The surface that this binder covers on antibiotic biosynthesis monooxygenase is mostly a face of β-sheet, where leucine, methionine and aromatic side chains lie among charged ones. The binder is a 71-residue miniprotein that meets it chiefly with four strands of its own.

Target sequence: MTVALMWEARATAGRGSELLEWARARTAELARRPLGSELLRAPQDRVLVLTWWDAAYDAELPELPEPDAELVTRAVHRWRFESLGPADG

Starting binder: SAFVLDENTSQEEALRLIRENAVLIAINGEYSLYRLRDENGTTYYFLIKMDGTIFDSYSSPSEEEEEEEEQ

Predicted structure:
């Protein structure tokens, strides 16, 4: 099964690019390598990281940490999904 | 951009266009995650709530932003 982990954070105003690079570095530092990763932006200086894993749905998986409090406006949002893959799967 | 989700698109029409053109890539008990790639190479992700409304959306960095970050 493929699990998708979603990590979403909102940077302090004007620091979205800094948060993006921080998240990129932390993704590279994960204890295990995901099958793939995606770094994304959203309005209001938000950053999203998706990682995909070959694991059972409830497996313990490496997660990105909380950023320094000065870099963000709130605690990060975290979601876990079952990845569906292609439409016929 | 031939596929358009712009400010003139109603929420109902936007949802229909997402369902018709985006690929459902992940689910859980609260959200469905869709991926849509436009003709310019920008990738969008949409979180859709179980009631069918758009909860949030995300996009890849623009080509211009990526060039500035590398240069």
């Amino acid at each position: 099964m493929t699990v998708a982990l979603m990590w979403e954070a909102r940077a302090t105003a004007g620091r979205g690019s800094e948060l993006l690079e921080w998240a990129r570095a932390r993704t590279a530092e994960l204890a295990r390598r995901p099958l793939g990763s995606e770094l994304l932006r959203a309005p209001q200086d938000r950053v999203l990281v998706l990682t995909w894993w070959d694991a059972a749905y409830d497996a313990e998986l490496p997660e990105l940490p909380e950023p320094d409090a000065e870099l963000v406006t709130r605690a990060v949002h975290r979601w876990r999904f079952e990845s569906l893959g292609p439409a016929d799967g | 951009s031939a596929f358009v989700l712009d400010e003139n698109t109603s929420q109902e029409e936007a949802l229909r266009l997402i369902r018709e053109n985006a690929v459902l890539i992940a689910i859980n008990g609260e959200y469905s995650l869709y991926r849509l790639r436009d003709e310019n190479g920008t990738t969008y992700y949409f979180l859709i709530k179980m009631d069918g409304t758009i909860f949030d959306s995300y996009s890849s960095p623009s080509e211009e932003e990526e060039e500035e970050e590398e240069q």

All structures and outcomes here are computed rather than measured, so every verdict on binding is a prediction from a modelled interface. Each step makes substitutions in the best binder so far, called the parent, and only a variant that surpasses the parent replaces it.

Under the first step's substitutions, I27E, Y45R and D56Q, predicted affinity for the target goes down. The binder shifts its pose: its residue 45 leaves target Glu38, Leu40 and Leu50 for Trp79 and Phe81. Binder residue 56 gives up a salt bridge to target Arg46 and takes over residue 27's contacts with target Glu82 and Leu84. No single substitution can be blamed.

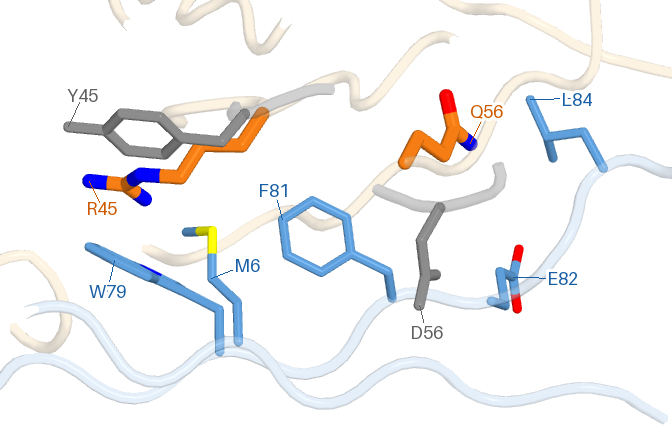
Y45R and D56Q, with the old binder laid onto the new pose, show old side chains in gray, new ones in orange and target residues, including Trp79, Phe81 and Glu82, in blue. Only one of the repeated predictions is pictured each time, with dashes for its possible hydrogen bonds; a bond that most other predictions lack is treated as absent in the text.

The combination of L24Y, N28L and Y45H is likely a large setback. In the parent, Leu24 rests on target Leu84, Asn28 hydrogen-bonds to the backbone of target Arg80, and Tyr45 covers target leucines. A leucine side chain cannot form that hydrogen bond, but the variant cannot be placed reliably, so its contacts are unknown.

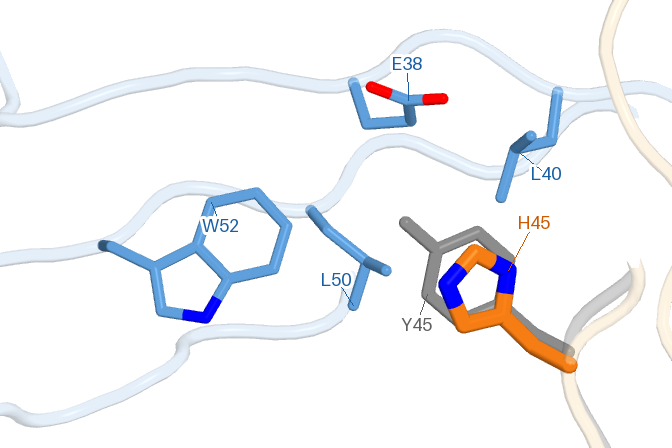
Y45H is shown near target Glu38, Leu40, Leu50 and Trp52, with the variant laid onto the parent's pose.

The A26K, N28W, S59R variant, set against the parent, is predicted to be a far weaker binder. Its position on the target is also uncertain. Binder Ala26 and Asn28 both sit against target Phe81 in the parent, and much larger side chains may not fit there.

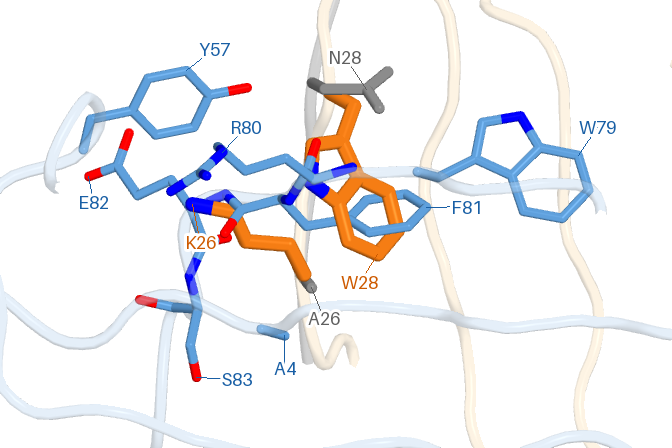
N28W and A26K are shown near target Arg80, Phe81 and Ser83, with the variant laid onto the parent's pose.

Under A26H and P61M, modelled affinity falls. These replace the small alanine against target Phe81 and a rigid loop proline against target Arg41. Crowding or a looser loop could be responsible, though there is no trustworthy pose in which to check.

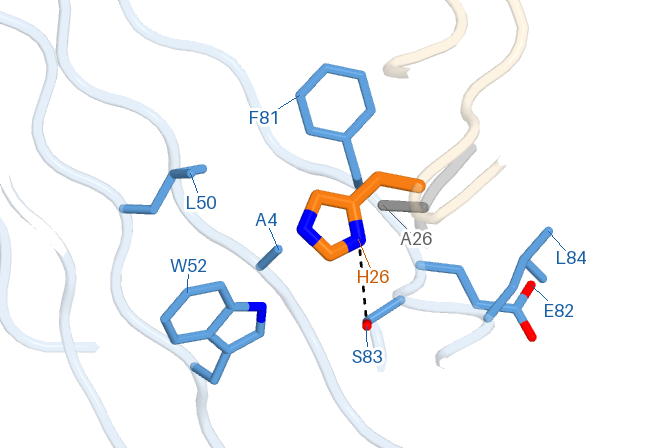
A26H is shown with target residues including Ala4, Phe81 and Ser83.

The pair T43I and S59G is likely an improvement. On the binder's third strand, Thr43 only grazes target Leu40, whereas isoleucine packs against it. Binder Gly59 loses the backbone hydrogen bond to target Arg41, while binder Arg35 gains a salt bridge to target Glu38. The added nonpolar contact and charge pair plausibly outweigh the losses, and both substitutions pass into the new parent.

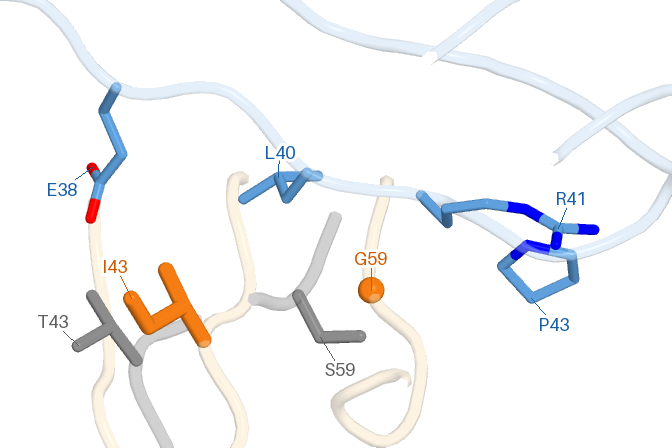
S59G and T43I are shown with target Glu38, Leu40, Arg41 and Pro43.

The A26L, I27M, R35N variant is expected to bind more weakly than this parent. Binder Leu26 adds contact with target Ala4 and Ser83, and Met27 preserves the isoleucine's contacts. However, the short, neutral Asn35 loses the salt bridge to target Glu38, and binder Tyr45 loses its hydrogen bond to the same glutamate, which may explain the decline.

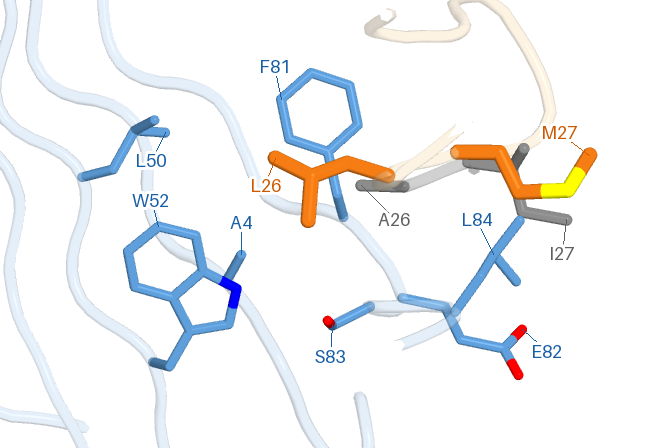
A26L and I27M are shown with target Ala4, Phe81, Glu82, Ser83 and Leu84.

Under T53S, predicted affinity holds steady. Neither threonine nor serine in this binder loop makes lasting contact with the target. A new hydrogen bond from binder Arg35 to the backbone of target Asp88 brings no evident benefit, and the parent keeps Thr53.

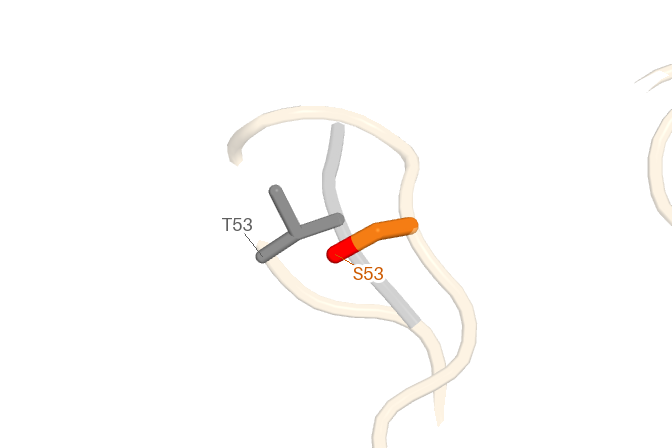
T53S is shown with no target residue near enough to draw.

Combining Y45S with E63W is likely a setback. Binder Tyr45 lays its ring on target Leu40, Leu48 and Leu50 and hydrogen-bonds to Glu38, while serine scarcely reaches Leu40. The binder's new Trp63 leans on target Arg41, apparently too little to make up for uncovering the leucines.

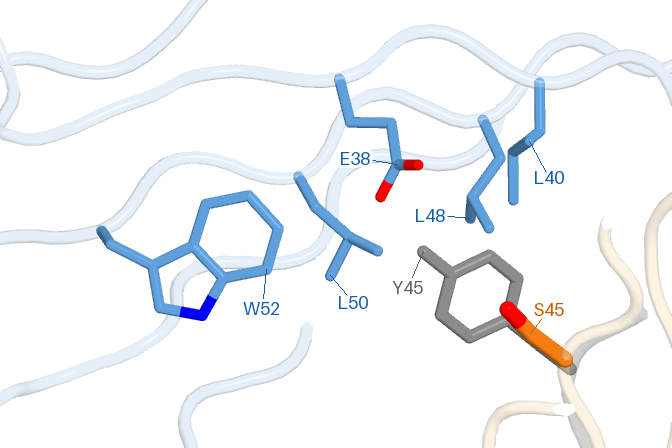
Y45S is shown with target Glu38, Leu40, Leu48, Leu50 and Trp52.

The I25V, G59R, E69L variant, set against the parent, is predicted to be a stronger binder. Binder Val25 keeps the backbone pairing with target Leu84, touches Trp52 and adds a backbone hydrogen bond to Ser83. Binder Arg59 restores the backbone bond to target Arg41 despite their like charges. In the binder's second helix, Leu69 settles against target Leu20 and Glu21, where glutamate had no stable contact and was perhaps repelled. Any of these could contribute, and all three are carried forward.

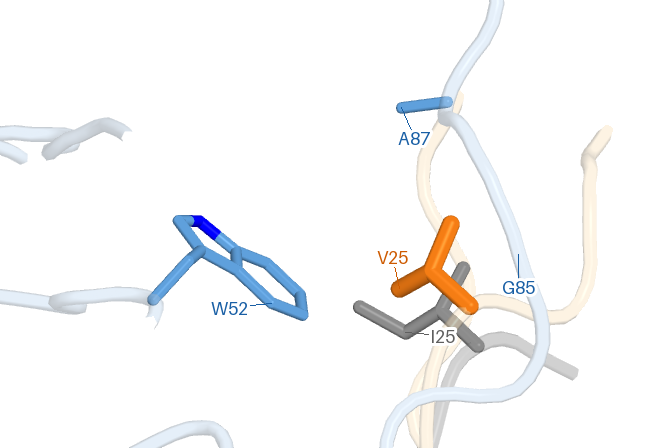
I25V is shown with target Trp52, Gly85 and Ala87.

Under V23E, P61E and L69E, computed affinity drops sharply. Binder residue 23 stays out of contact, and residue 61 still lies against target Arg41. Glutamate at 69, however, loses the packing on target Leu20 and Glu21, and binder Glu65 loses its salt bridge to target Arg41. The already acidic helix may be losing its hold as more negative charge arrives.

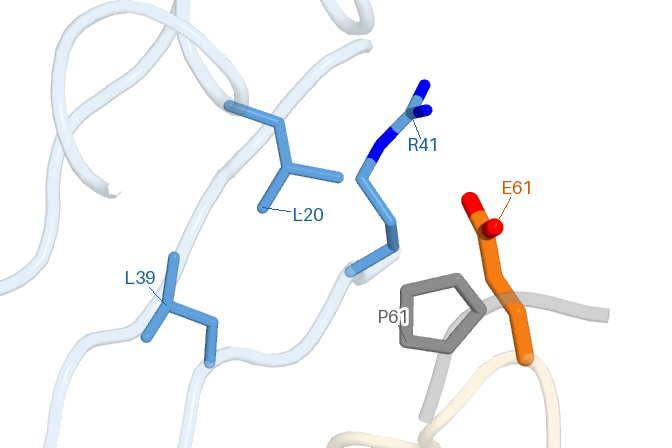
P61E is shown with target Leu20, Leu39 and Arg41.

E70S is likely a wash. This position near the end of the binder's second helix has no persistent target partner as either glutamate or serine, so its charge seems to matter little.

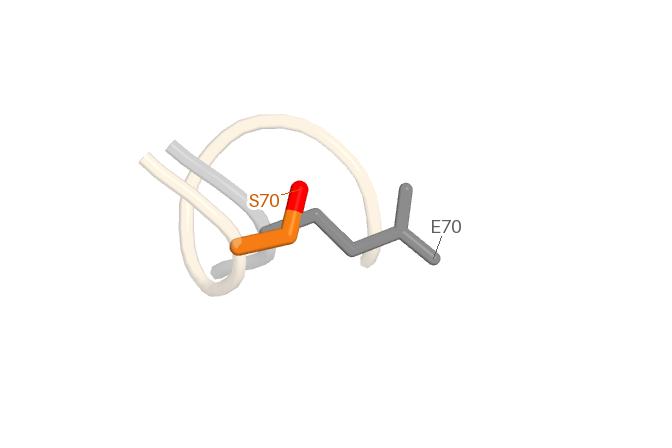
E70S is shown with no target residue within drawing range.

The E66L variant is predicted to bind more strongly than the parent. Surprisingly, it removes a salt bridge from the binder's helix to target Arg24, and the leucine finds no steady partner. Elsewhere, binder Arg37 and Tyr45 gain packing on target Gly89 and Trp52, while binder Ile27 and Pro61 lose it on target Leu84 and Arg41. The contacts do not clearly explain the gain, but E66L joins the parent.

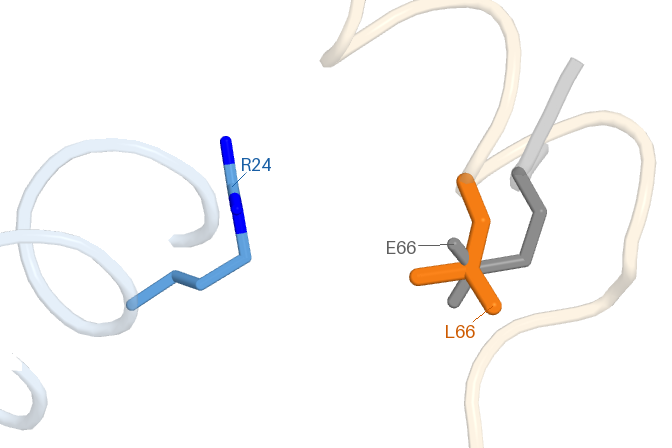
E66L is shown with target Arg24.

Under I27R, modelled affinity is essentially unchanged. Binder residue 27 pairs with target Glu82 through backbone atoms, which arginine supplies just as isoleucine does. That is probably why such different chemistry is tolerated.

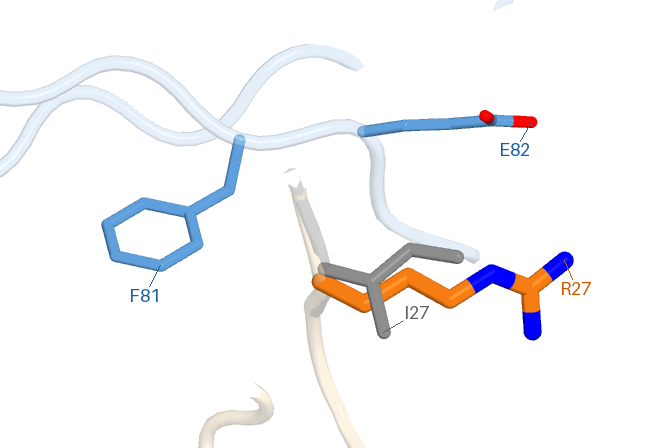
I27R is shown with target Phe81 and Glu82.

Together, E7K and E70S likely make no real difference. The charge reversal falls in a binder loop that does not engage the target, and binder Ser70 merely brushes target Arg24. Neither is kept.

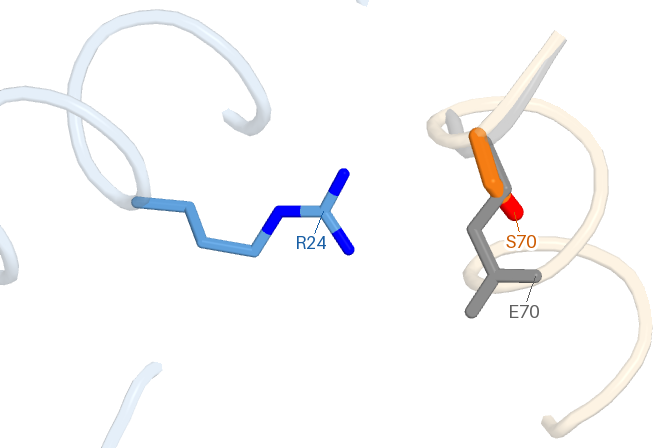
E70S is shown with target Arg24.

The Y45K, R59D, S60N variant is expected to be a far weaker binder than the parent. Binder Lys45 and Asp59 form salt bridges to target Glu38 and Arg41, and residue 60 remains peripheral. Yet lysine loses the tyrosine's packing on target Leu50 and Trp52, and binder Arg35 loses its own bridge to target Glu38. New charge pairs seem a poor exchange for that arrangement.

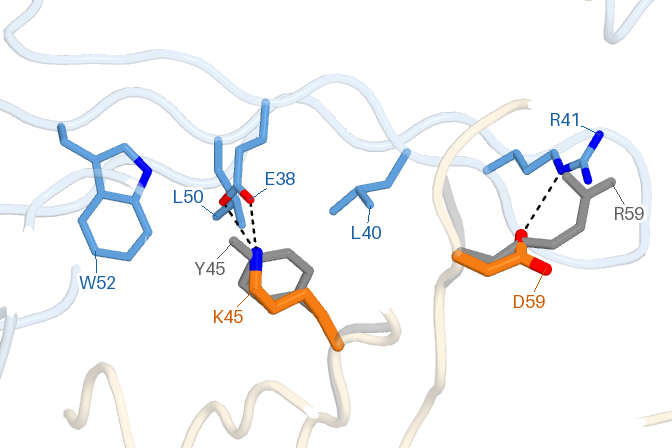
Y45K and R59D are shown with target Glu38, Leu40, Arg41, Leu50 and Trp52.

Under Y45R, R59G and P61S, predicted affinity goes down steeply. Binder Arg45 reaches target Leu50 and Trp52 but leaves Leu40, and it pairs with target Glu38 as binder Arg35 lets go. Binder Gly59 retains its backbone bond, while Ser61 loses the proline's contact with target Leu20. A positive residue at 45 may again be competing for the glutamate.

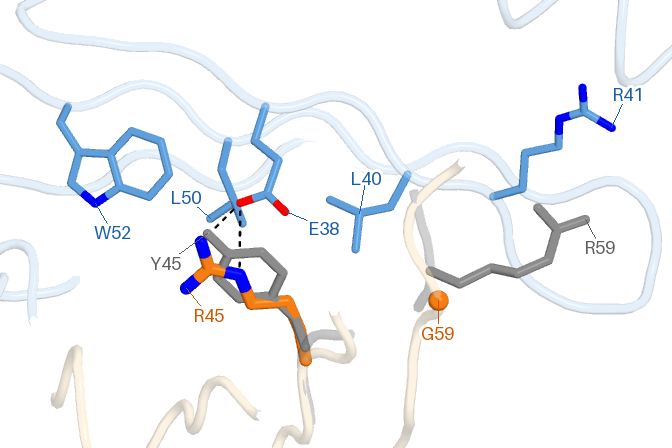
Y45R and R59G are shown with target Glu38, Leu40, Arg41, Leu50 and Trp52.

The pair I27F and R59V is likely a wash. The two binder residues keep their backbone hydrogen bonds, to target Glu82 and Arg41 respectively, and add packing on those partners. Even with the like-charge pair removed, no net gain appears, suggesting that these side chains have a minor role.

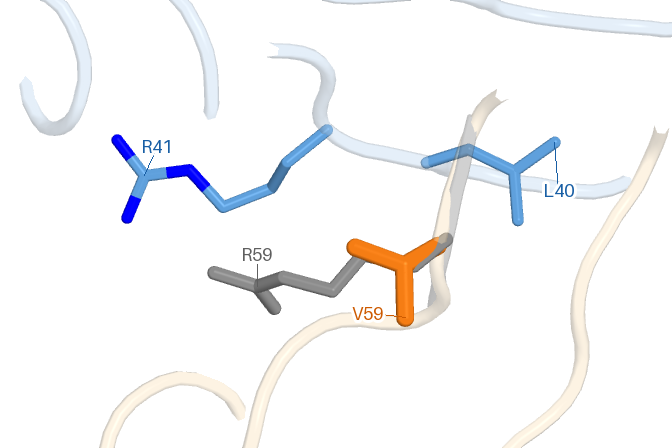
R59V is shown with target Leu40 and Arg41.

The D56S variant, set against the parent, is modelled as an equivalent binder. Binder Asp56 forms a salt bridge with target Arg46 but also lies near the negative target Glu8. Serine hydrogen-bonds to that arginine instead, so the lost attraction and relieved repulsion may cancel.

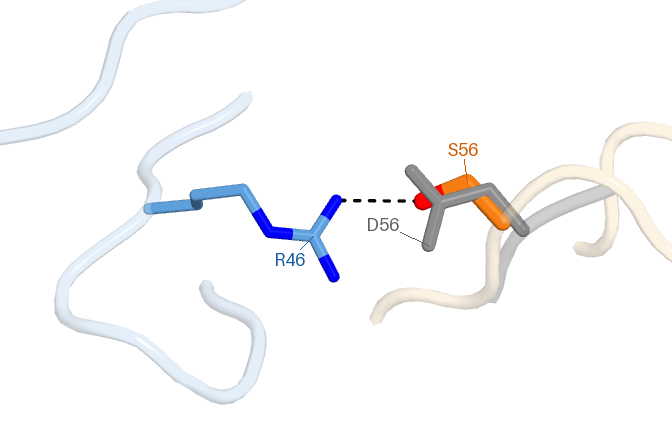
D56S is shown with target Arg46.

Under Y31L, R35F and Y45I, predicted affinity holds steady. Binder Leu31 still covers target Trp79 and Phe81, and binder Phe35 stays against target Ala87. The polar bonds from binder positions 35 and 45 disappear, but Ile45 packs on target Leu40, Leu48 and Leu50. Nonpolar coverage seems able to compensate, and the parent stays as it is.

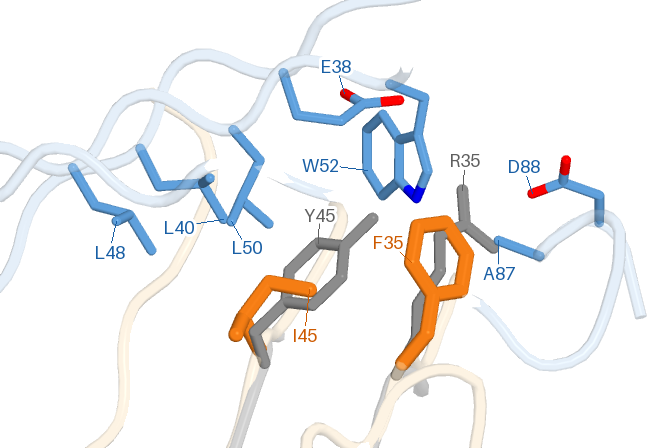
Y45I and R35F are shown with target residues including Glu38, Leu40, Leu48, Leu50 and Ala87.

The best design overall carries I25V, T43I, S59R, E66L and E69L relative to the start. It is predicted to bind far more strongly than the starting binder, and its interface is modelled with confidence.

Final binder: SAFVLDENTSQEEALRLIRENAVLVAINGEYSLYRLRDENGTIYYFLIKMDGTIFDSYRSPSEEELEELEQ

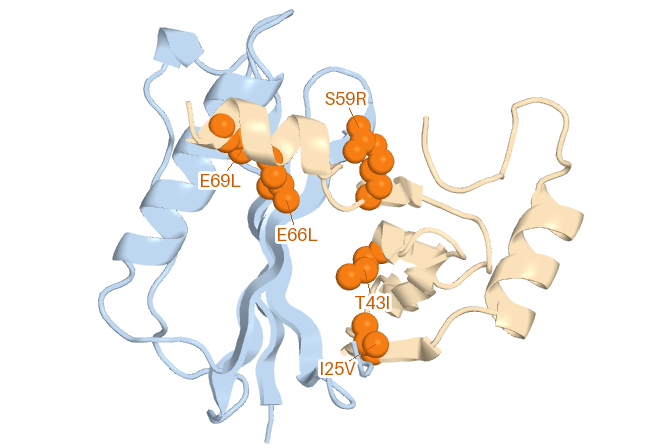
The whole final complex shows the target in pale blue, the binder in pale orange and side chains that differ from the start as orange spheres.

The predictions favor a binder that covers the target's nonpolar sheet and pairs with its strands. Binder position 45 needs a sizeable hydrophobic side chain over target Leu40 and Leu50: tyrosine serves, as does isoleucine in the one combination tried. Around target Trp79 and Phe81, the favored binder has a small Ala26, a hydrogen-bonding Asn28 and tyrosine or leucine at 31. Binder Leu33, Leu47 and Tyr58 complete the cover, though they were never varied.

Binder positions 25, 27 and 59 supply backbone hydrogen bonds, and the latter two accept quite different side chains. At the rim, the predictions favor binder Arg35 paired with target Glu38, and a less acidic second helix, with leucine at 66 and another at 69 against target Leu20. Of the retained substitutions, only E66L shows its benefit in isolation.

The changes to avoid, all seen alongside other substitutions, are small polar or basic residues at binder position 45, bulkier residues at 26 and 28, replacement of Pro61 and added glutamates around the helix. Above all, the predictions favor keeping the target's leucines covered over trading that packing for a salt bridge.